User: The target is a hydrogenase maturation protease from Actinotalea: MRRLVIGLGCGSCGDDGVGPVVAGAVRELRLPDVHVVAVEDPAELVPLWGGAELVVVVDAIAAGGPPGSLTVVDLTARLEGAAVAGVDDGWMRGGVGRYAFGLAAAVQLGRALHRLPERLVLVGVEGSVFAAGAPLSPVVADAVRPASRAVAELVALEPASAGSALGSAYADRW
The starting binder is an antibody Fv: VH: DVKLQESGGGLVQPGGSLKLSCAASGFTFSSSNMSWVRQTPEKRLEWVAYITSDGSKKYYPDTVKGRFTISRDNAKNTLYLQMNSLKEDTAMYYCAREAKVLYVNYGLDVWGAGTTVTVSS VL: DIQMTQSPSSLSASLGGKVTITCKASQDIYKYLAWYQHKPGKGPRLLIHYASTLHPGIPSRFSGSGSGRDYSFSISNLEPEDIATYYCLQDDRGFTFGGGTKLEIK

Modelled complex:
Amino acid sequence: MRRLVIGLGCGSCGDDGVGPVVAGAVRELRLPDVHVVAVEDPAELVPLWGGAELVVVVDAIAAGGPPGSLTVVDLTARLEGAAVAGVDDGWMRGGVGRYAFGLAAAVQLGRALHRLPERLVLVGVEGSVFAAGAPLSPVVADAVRPASRAVAELVALEPASAGSALGSAYADRW
Amino acid sequence: DVKLQESGGGLVQPGGSLKLSCAASGFTFSSSNMSWVRQTPEKRLEWVAYITSDGSKKYYPDTVKGRFTISRDNAKNTLYLQMNSLKEDTAMYYCAREAKVLYVNYGLDVWGAGTTVTVSS
Amino acid sequence: DIQMTQSPSSLSASLGGKVTITCKASQDIYKYLAWYQHKPGKGPRLLIHYASTLHPGIPSRFSGSGSGRDYSFSISNLEPEDIATYYCLQDDRGFTFGGGTKLEIK
């Protein structure tokens, strides 16, 4: 069963790089049965996520919150076209950068092509600085570890197996 | 000038032990994850150990687990491989740095020239 | 465990020609595939990472492509210095190398 973490954004574009940075941090955890990908173009989401059990997208957002704040939203209902409380299409556009095919557009395209995950969760990090060539702002950089922890918790949840005494033994496996 | 240089290879008897070293220069060693990879006499490349930049996590394939230990000394810019209970381990041993491009890891970008380990009775 | 099947195991080609090497993964590796050149007495040299991205300093006559389980690597305008063994590596989950391809130039 495929579980994906997708860091979305431009890694060299200030806070728009937070998705890839968090994805890199999660990739270094070497979680079993979890695949981690960083992409800049949201159009790449559809070929990646079709048929996946769970997709967690990490992305910079411009939702009007404090820079560096985390928002975790289960978007699974949106896969069927249903509204999700507290989320509209404008919220998911963000401030600058790559919004010709933003996450909302990728969901609409995936519905049309019947290429969707079973579950979709957004981990959004409020950005403030999006200049080309800039590093993450300090406040967004400070959010990387808690965002990585939130992502790891979301994807490391395994369905309880009948008869299993221990869920995983990560320490010695890659 | 980014460089890795292995040392400590040699001839050992089956059941013996050997410790390899890898000296790093030209980059921030303490920020890099590192691996040991070996080339067998059949010219196959096999990964044998991995260590995170701070040394907190170490990984091995089943073929060497329990016999090999990777370690690092970041103050000395040096990577180590302790090899015990040697058996079918004859190979050229390379140390290698994990590549990171725009914050994501992508394979092994810097390799040493290798050091030869021969296990024979 | 991810298995990598590299083909062919050896090949011979003329200077100025083009060769193509393939690697097939036992499962989707999400483009986490690298290509290496290996010459005797030296460590492997990274040519391509993330399936198709040319590593800095590598000539553009080297190229890679693929997704999912199926990946290809090509060398155009073969030069004498291209005599080497070439390996793919997947690093989506652990590290698994292909069996290698020995390239000779007639």
Where do they meet?

Advisor: Mainly along a target helix bearing Arg27 and Glu28, the loop holding Arg30, and a strand from Val34 to Ala38. Numbering runs sequentially along each chain, without an antibody scheme. All structures and binding changes here are computed, with nothing measured in a lab. Each design is compared with the baseline, the best so far.

User: What about lysine in place of heavy Asn105, with glutamine in place of light Asp28?

Advisor: Asn105 hydrogen-bonds to target Arg27 and Glu28, while Asp28 grazes target His35. The design ranks far lower, and no reliable pose emerges. A long, positive lysine may clash with Arg27, though either swap could be responsible.

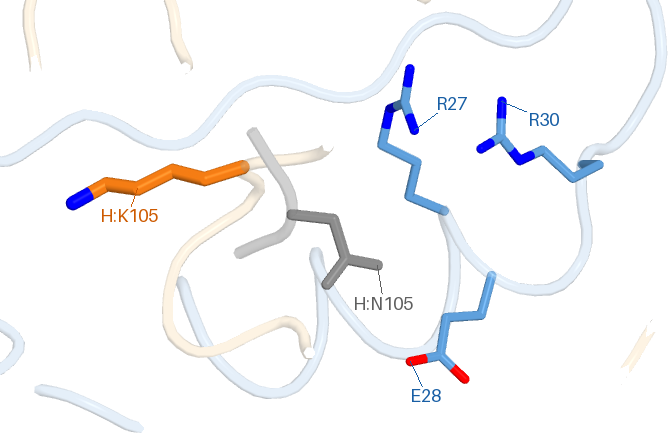
Lysine in place of heavy Asn105 near Arg27, Glu28 and Arg30, with old side chains gray, new ones orange and target residues blue. The close-ups each come from a single predicted structure, whose polar contacts are dashed; a bond that most other predictions lack is treated as absent in the text.

User: And leucine in place of both light Tyr30 and light Phe95?

Advisor: Tyr30 lies against target Leu4, His35 and Val37, and Phe95 against target Trp174. The pair is predicted to be neutral. The pose shifts, with Leu30 keeping His35 and Leu95 keeping Trp174, so smaller hydrophobic groups seem adequate here.

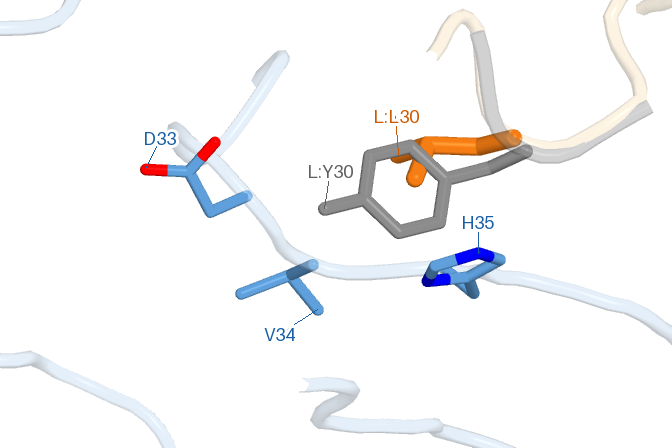
Leucine in place of light Tyr30 near target Asp33, Val34 and His35, with the old binder overlaid on the new pose.

User: Histidine in place of heavy Asn33, and tyrosine in place of light Asp91?

Advisor: Asn33 only brushes target Glu28, but Asp91 holds target Arg27 through a salt bridge and a backbone hydrogen bond. The modelled interaction gets much weaker, leaving the pose uncertain. Replacing the arginine's charge partner with a bulky ring is the likelier cause.

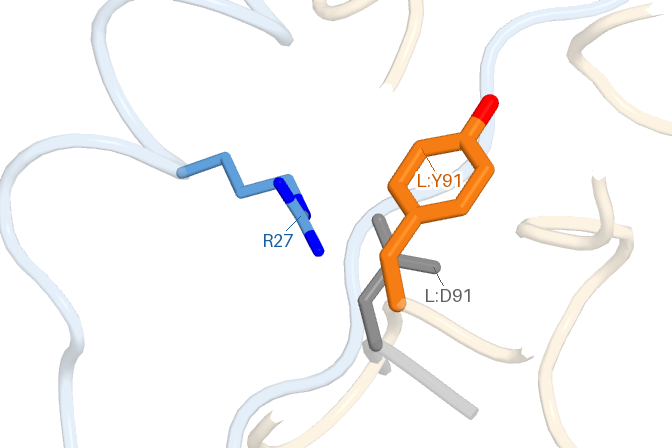
Tyrosine in place of light Asp91, beside target Arg27.

User: Tyrosine in place of heavy Lys57, with phenylalanine in place of heavy Val104?

Advisor: Lys57 has no stable contact, and Val104 skims target Pro20, Gly24, Arg27 and Ala38. This design ranks higher and becomes the baseline. Phe104 rests on target Ala23, Gly24, Arg27, Val36, Val37 and Ala38, plausibly filling space between helix and strand that valine leaves open. Tyr57 meets target Leu29, Arg30 and Arg173. As the pose shifts, several heavy-chain aromatics leave target Trp174, and light Asp91 gains a salt bridge to Arg30.

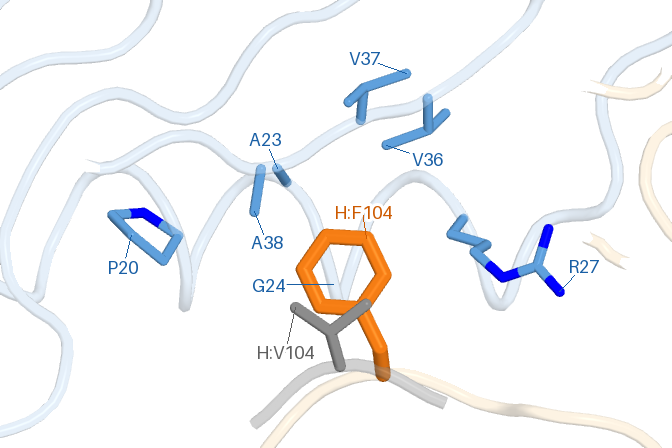
Phenylalanine in place of heavy Val104, among target Pro20, Ala23, Gly24, Arg27 and Val36 to Ala38.

User: What does glutamine in place of heavy Tyr57 do?

Advisor: Besides its packing, Tyr57 hydrogen-bonds to the backbone of target Arg30. The ranking holds about level, so tyrosine stays. Gln57 just grazes target Gly167 and Tyr170, while heavy Trp47 and Tyr59 regain target Trp174. This suggests that Phe104 supplies more of the earlier gain.

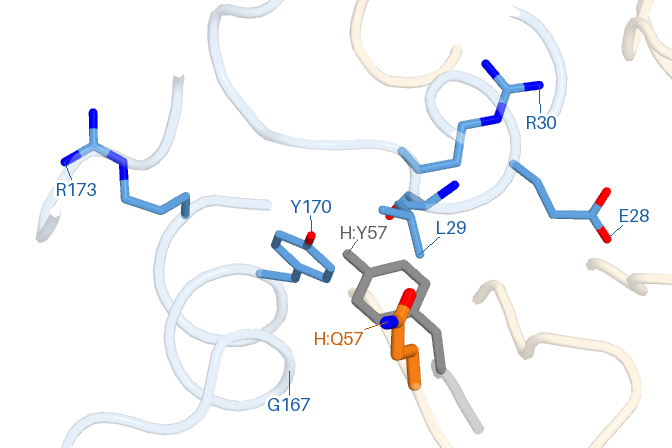
Glutamine in place of heavy Tyr57, with target Glu28 to Arg30, Gly167, Tyr170 and Arg173.

User: Lysine in place of heavy Asn105, now with tryptophan in place of light Tyr30?

Advisor: Asn105 hydrogen-bonds to and leans on target Arg27. Tyr30 now hydrogen-bonds to target Arg2 and covers His35, Val37 and Leu48. This is expected to be a far weaker binder, with no dependable pose. Lys105 is common to both such losses, which implicates it without clearing tryptophan.

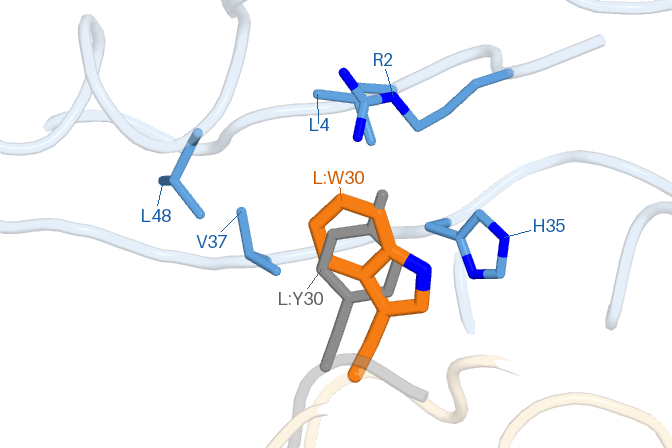
Tryptophan in place of light Tyr30, near target Arg2, Leu4, His35, Val37 and Leu48.

User: Threonine in place of heavy Asn33, and alanine in place of light Gly94?

Advisor: The old residues lightly touch target Glu28 and Arg30, respectively. The swaps are predicted to be neutral and are not kept. Thr33 settles against Glu28, and Ala94 still only skims Arg30. New hydrogen bonds from heavy Ser53 and Tyr59 may offset the lost salt bridge between light Asp91 and Arg30.

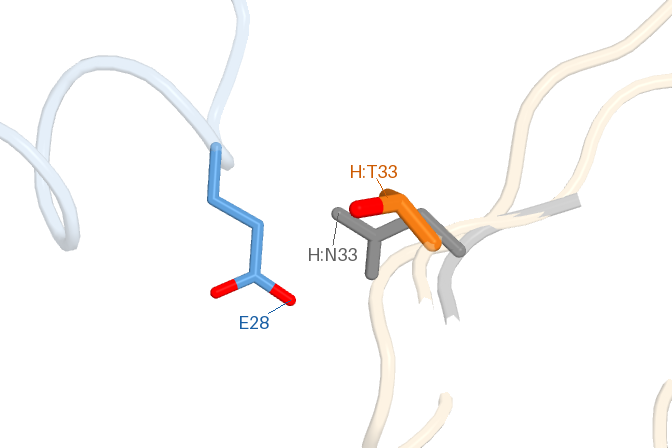
Threonine in place of heavy Asn33, beside target Glu28.

User: Leucine in place of light Tyr30, with glutamine in place of light Phe95?

Advisor: Tyr30 spans target Arg2, His35, Val37 and Leu48, and Phe95 now sits against target Arg30. The design ranks lower. Leu30 loses Arg2 and Leu48, while Gln95 hardly reaches Arg30 or Trp174. Since the earlier leucine pair is neutral, polarity at 95 may be the problem, but the baseline differs too.

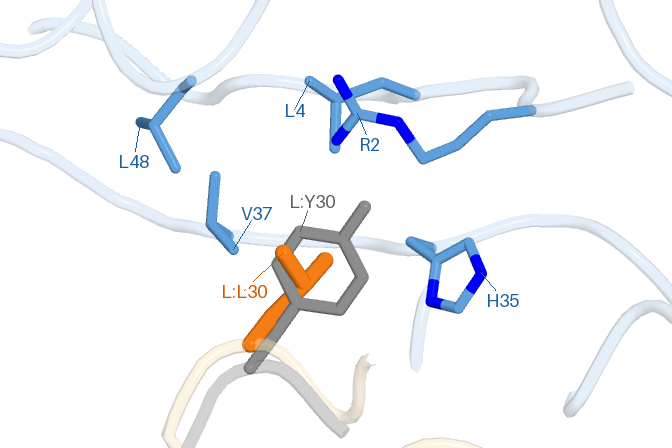
Leucine in place of light Tyr30, near target Arg2, Leu4, His35, Val37 and Leu48.

User: Phenylalanine in place of heavy Tyr103, and serine in place of light Asp91?

Advisor: Tyr103 contacts target Gly11 and Val21, and Asp91 forms salt bridges with target Arg27 and Arg30. The combination is predicted to be deleterious. In a shifted pose, Phe103 retains only Val21. Ser91 keeps the backbone hydrogen bonds to both arginines but cannot pair with their charges, which probably explains the drop.

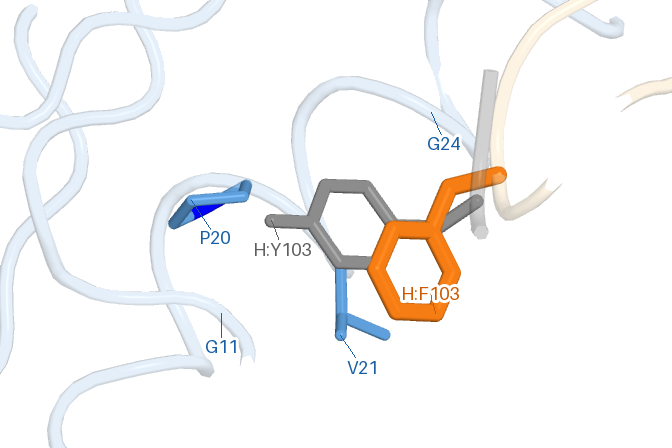
Phenylalanine in place of heavy Tyr103, with target Gly11, Pro20, Val21 and Gly24.

User: Glycine in place of light Arg93?

Advisor: Arg93 lies against target Asp33 and His35, forming a salt bridge with Asp33. The modelled interaction gets stronger, making this the baseline. Gly93 has no lasting contact, so the contacts don't explain the gain. Perhaps the loop settles more easily without arginine.

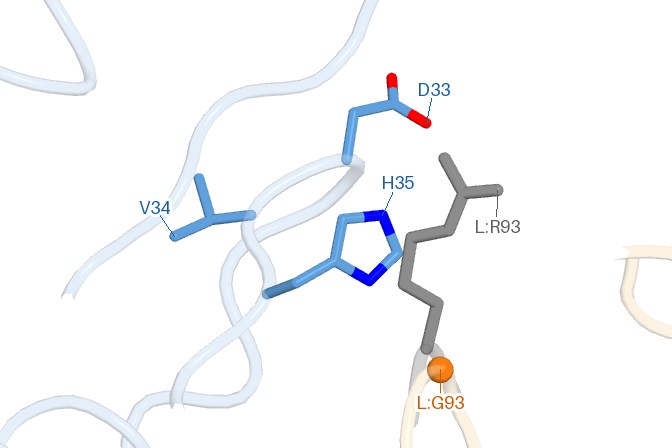
Glycine in place of light Arg93, near target Asp33, Val34 and His35.

User: Histidine in place of both heavy Lys100 and heavy Tyr103?

Advisor: Lys100 forms a salt bridge with target Glu28, and Tyr103 touches target Gly11 and Val21. The design ranks about the same, so the baseline stands. His100 scarcely meets Glu28, while His103 adds target Pro20 and a hydrogen bond to the Gly11 backbone. A loss and a gain may cancel.

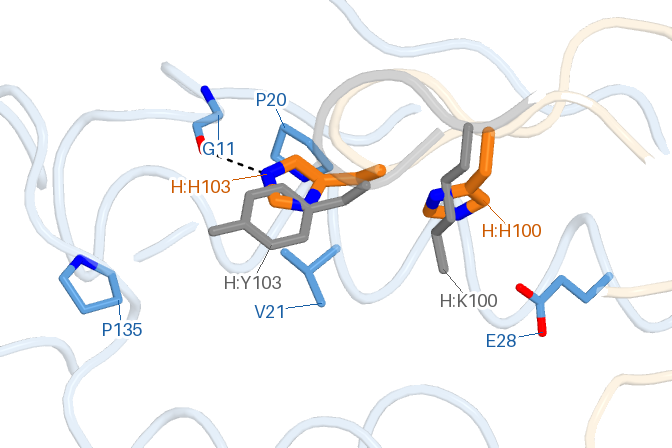
Histidine in place of heavy Lys100 and Tyr103, with target Gly11, Pro20, Val21, Glu28 and Pro135.

User: Glutamine in place of light Gly93, and leucine in place of light Gly94?

Advisor: Gly93 makes no steady contact, and Gly94 brushes target Arg30. This is expected to be a stronger binder, and both swaps enter the baseline. Gln93 hydrogen-bonds to the backbone of target Asp33 and Val34 and rests against Asp33 and His35. Leu94 packs against Arg30. A neutral amide seems suited to exposed backbone, and leucine to arginine's aliphatic stem, though their contributions can't be separated.

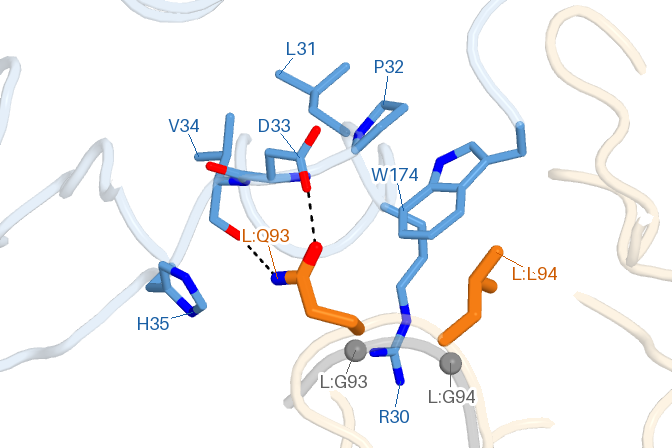
Glutamine and leucine in place of light Gly93 and Gly94, with target Arg30 to His35 and Trp174.

User: Arginine in place of light Tyr32, with phenylalanine in place of light Asp91?

Advisor: Tyr32 lies against target Arg27 and hydrogen-bonds to the target Val36 backbone, while Asp91 pairs with Arg27's charge. The ranking falls sharply, and no trustworthy pose remains. Removing an acid and adding a positive charge beside Arg27 likely makes that contact repulsive.

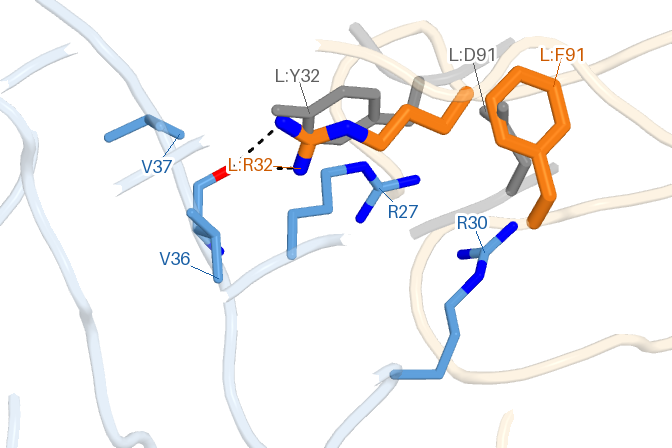
Arginine in place of light Tyr32 and phenylalanine in place of light Asp91, near target Arg27, Arg30, Val36 and Val37.

User: Serine in place of heavy Asn105?

Advisor: Asn105 touches target Arg27 and Glu28, hydrogen-bonding to Arg27 through both backbone and side chain. The swap is predicted to be neutral, and asparagine stays. Ser105 retains just the backbone bond, suggesting that this bond and a compact side chain suffice.

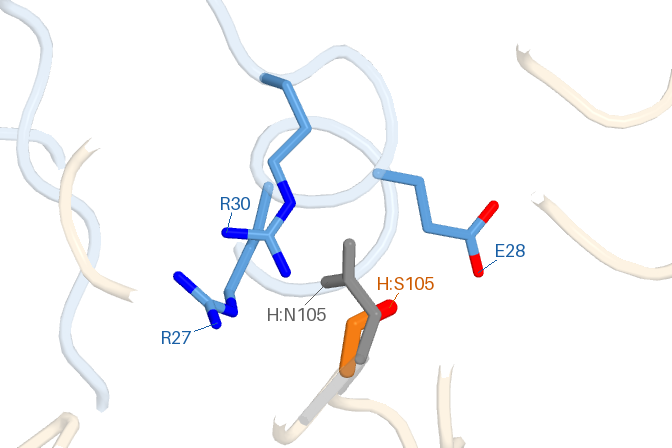
Serine in place of heavy Asn105, near target Arg27, Glu28 and Arg30.

User: Which design is best overall, and what does this target want?

Advisor: The best carries heavy Tyr57 and Phe104 with light Gln93 and Leu94. It ranks far higher than the start, with a confidently predicted interface: VH: DVKLQESGGGLVQPGGSLKLSCAASGFTFSSSNMSWVRQTPEKRLEWVAYITSDGSYKYYPDTVKGRFTISRDNAKNTLYLQMNSLKEDTAMYYCAREAKVLYFNYGLDVWGAGTTVTVSS VL: DIQMTQSPSSLSASLGGKVTITCKASQDIYKYLAWYQHKPGKGPRLLIHYASTLHPGIPSRFSGSGSGRDYSFSISNLEPEDIATYYCLQDDQLFTFGGGTKLEIK

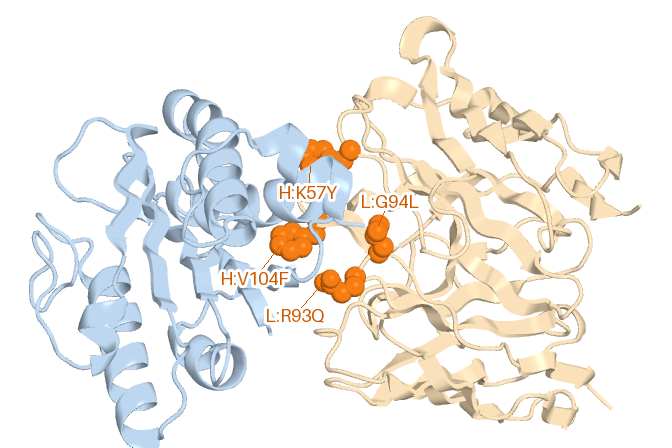
The final complex, target pale blue and binder pale orange, with side chains that differ from the start as orange spheres.

The predictions favor surrounding target Arg27 with an acid at light 91, tyrosine at light 32 and a small polar residue at heavy 105. They favor an aromatic ring at heavy 104 between helix and strand, and a neutral amide at light 93 facing the target backbone. Target Arg30 appears to suit hydrophobic residues at light 94 and 95, along with its salt bridge to heavy Glu98. Heavy 57 looks more tolerant.

They disfavor arginine at light 93 and, on the evidence of paired swaps, losing light Asp91, adding positive charge beside target Arg27, or shrinking light Tyr30 while making light 95 polar.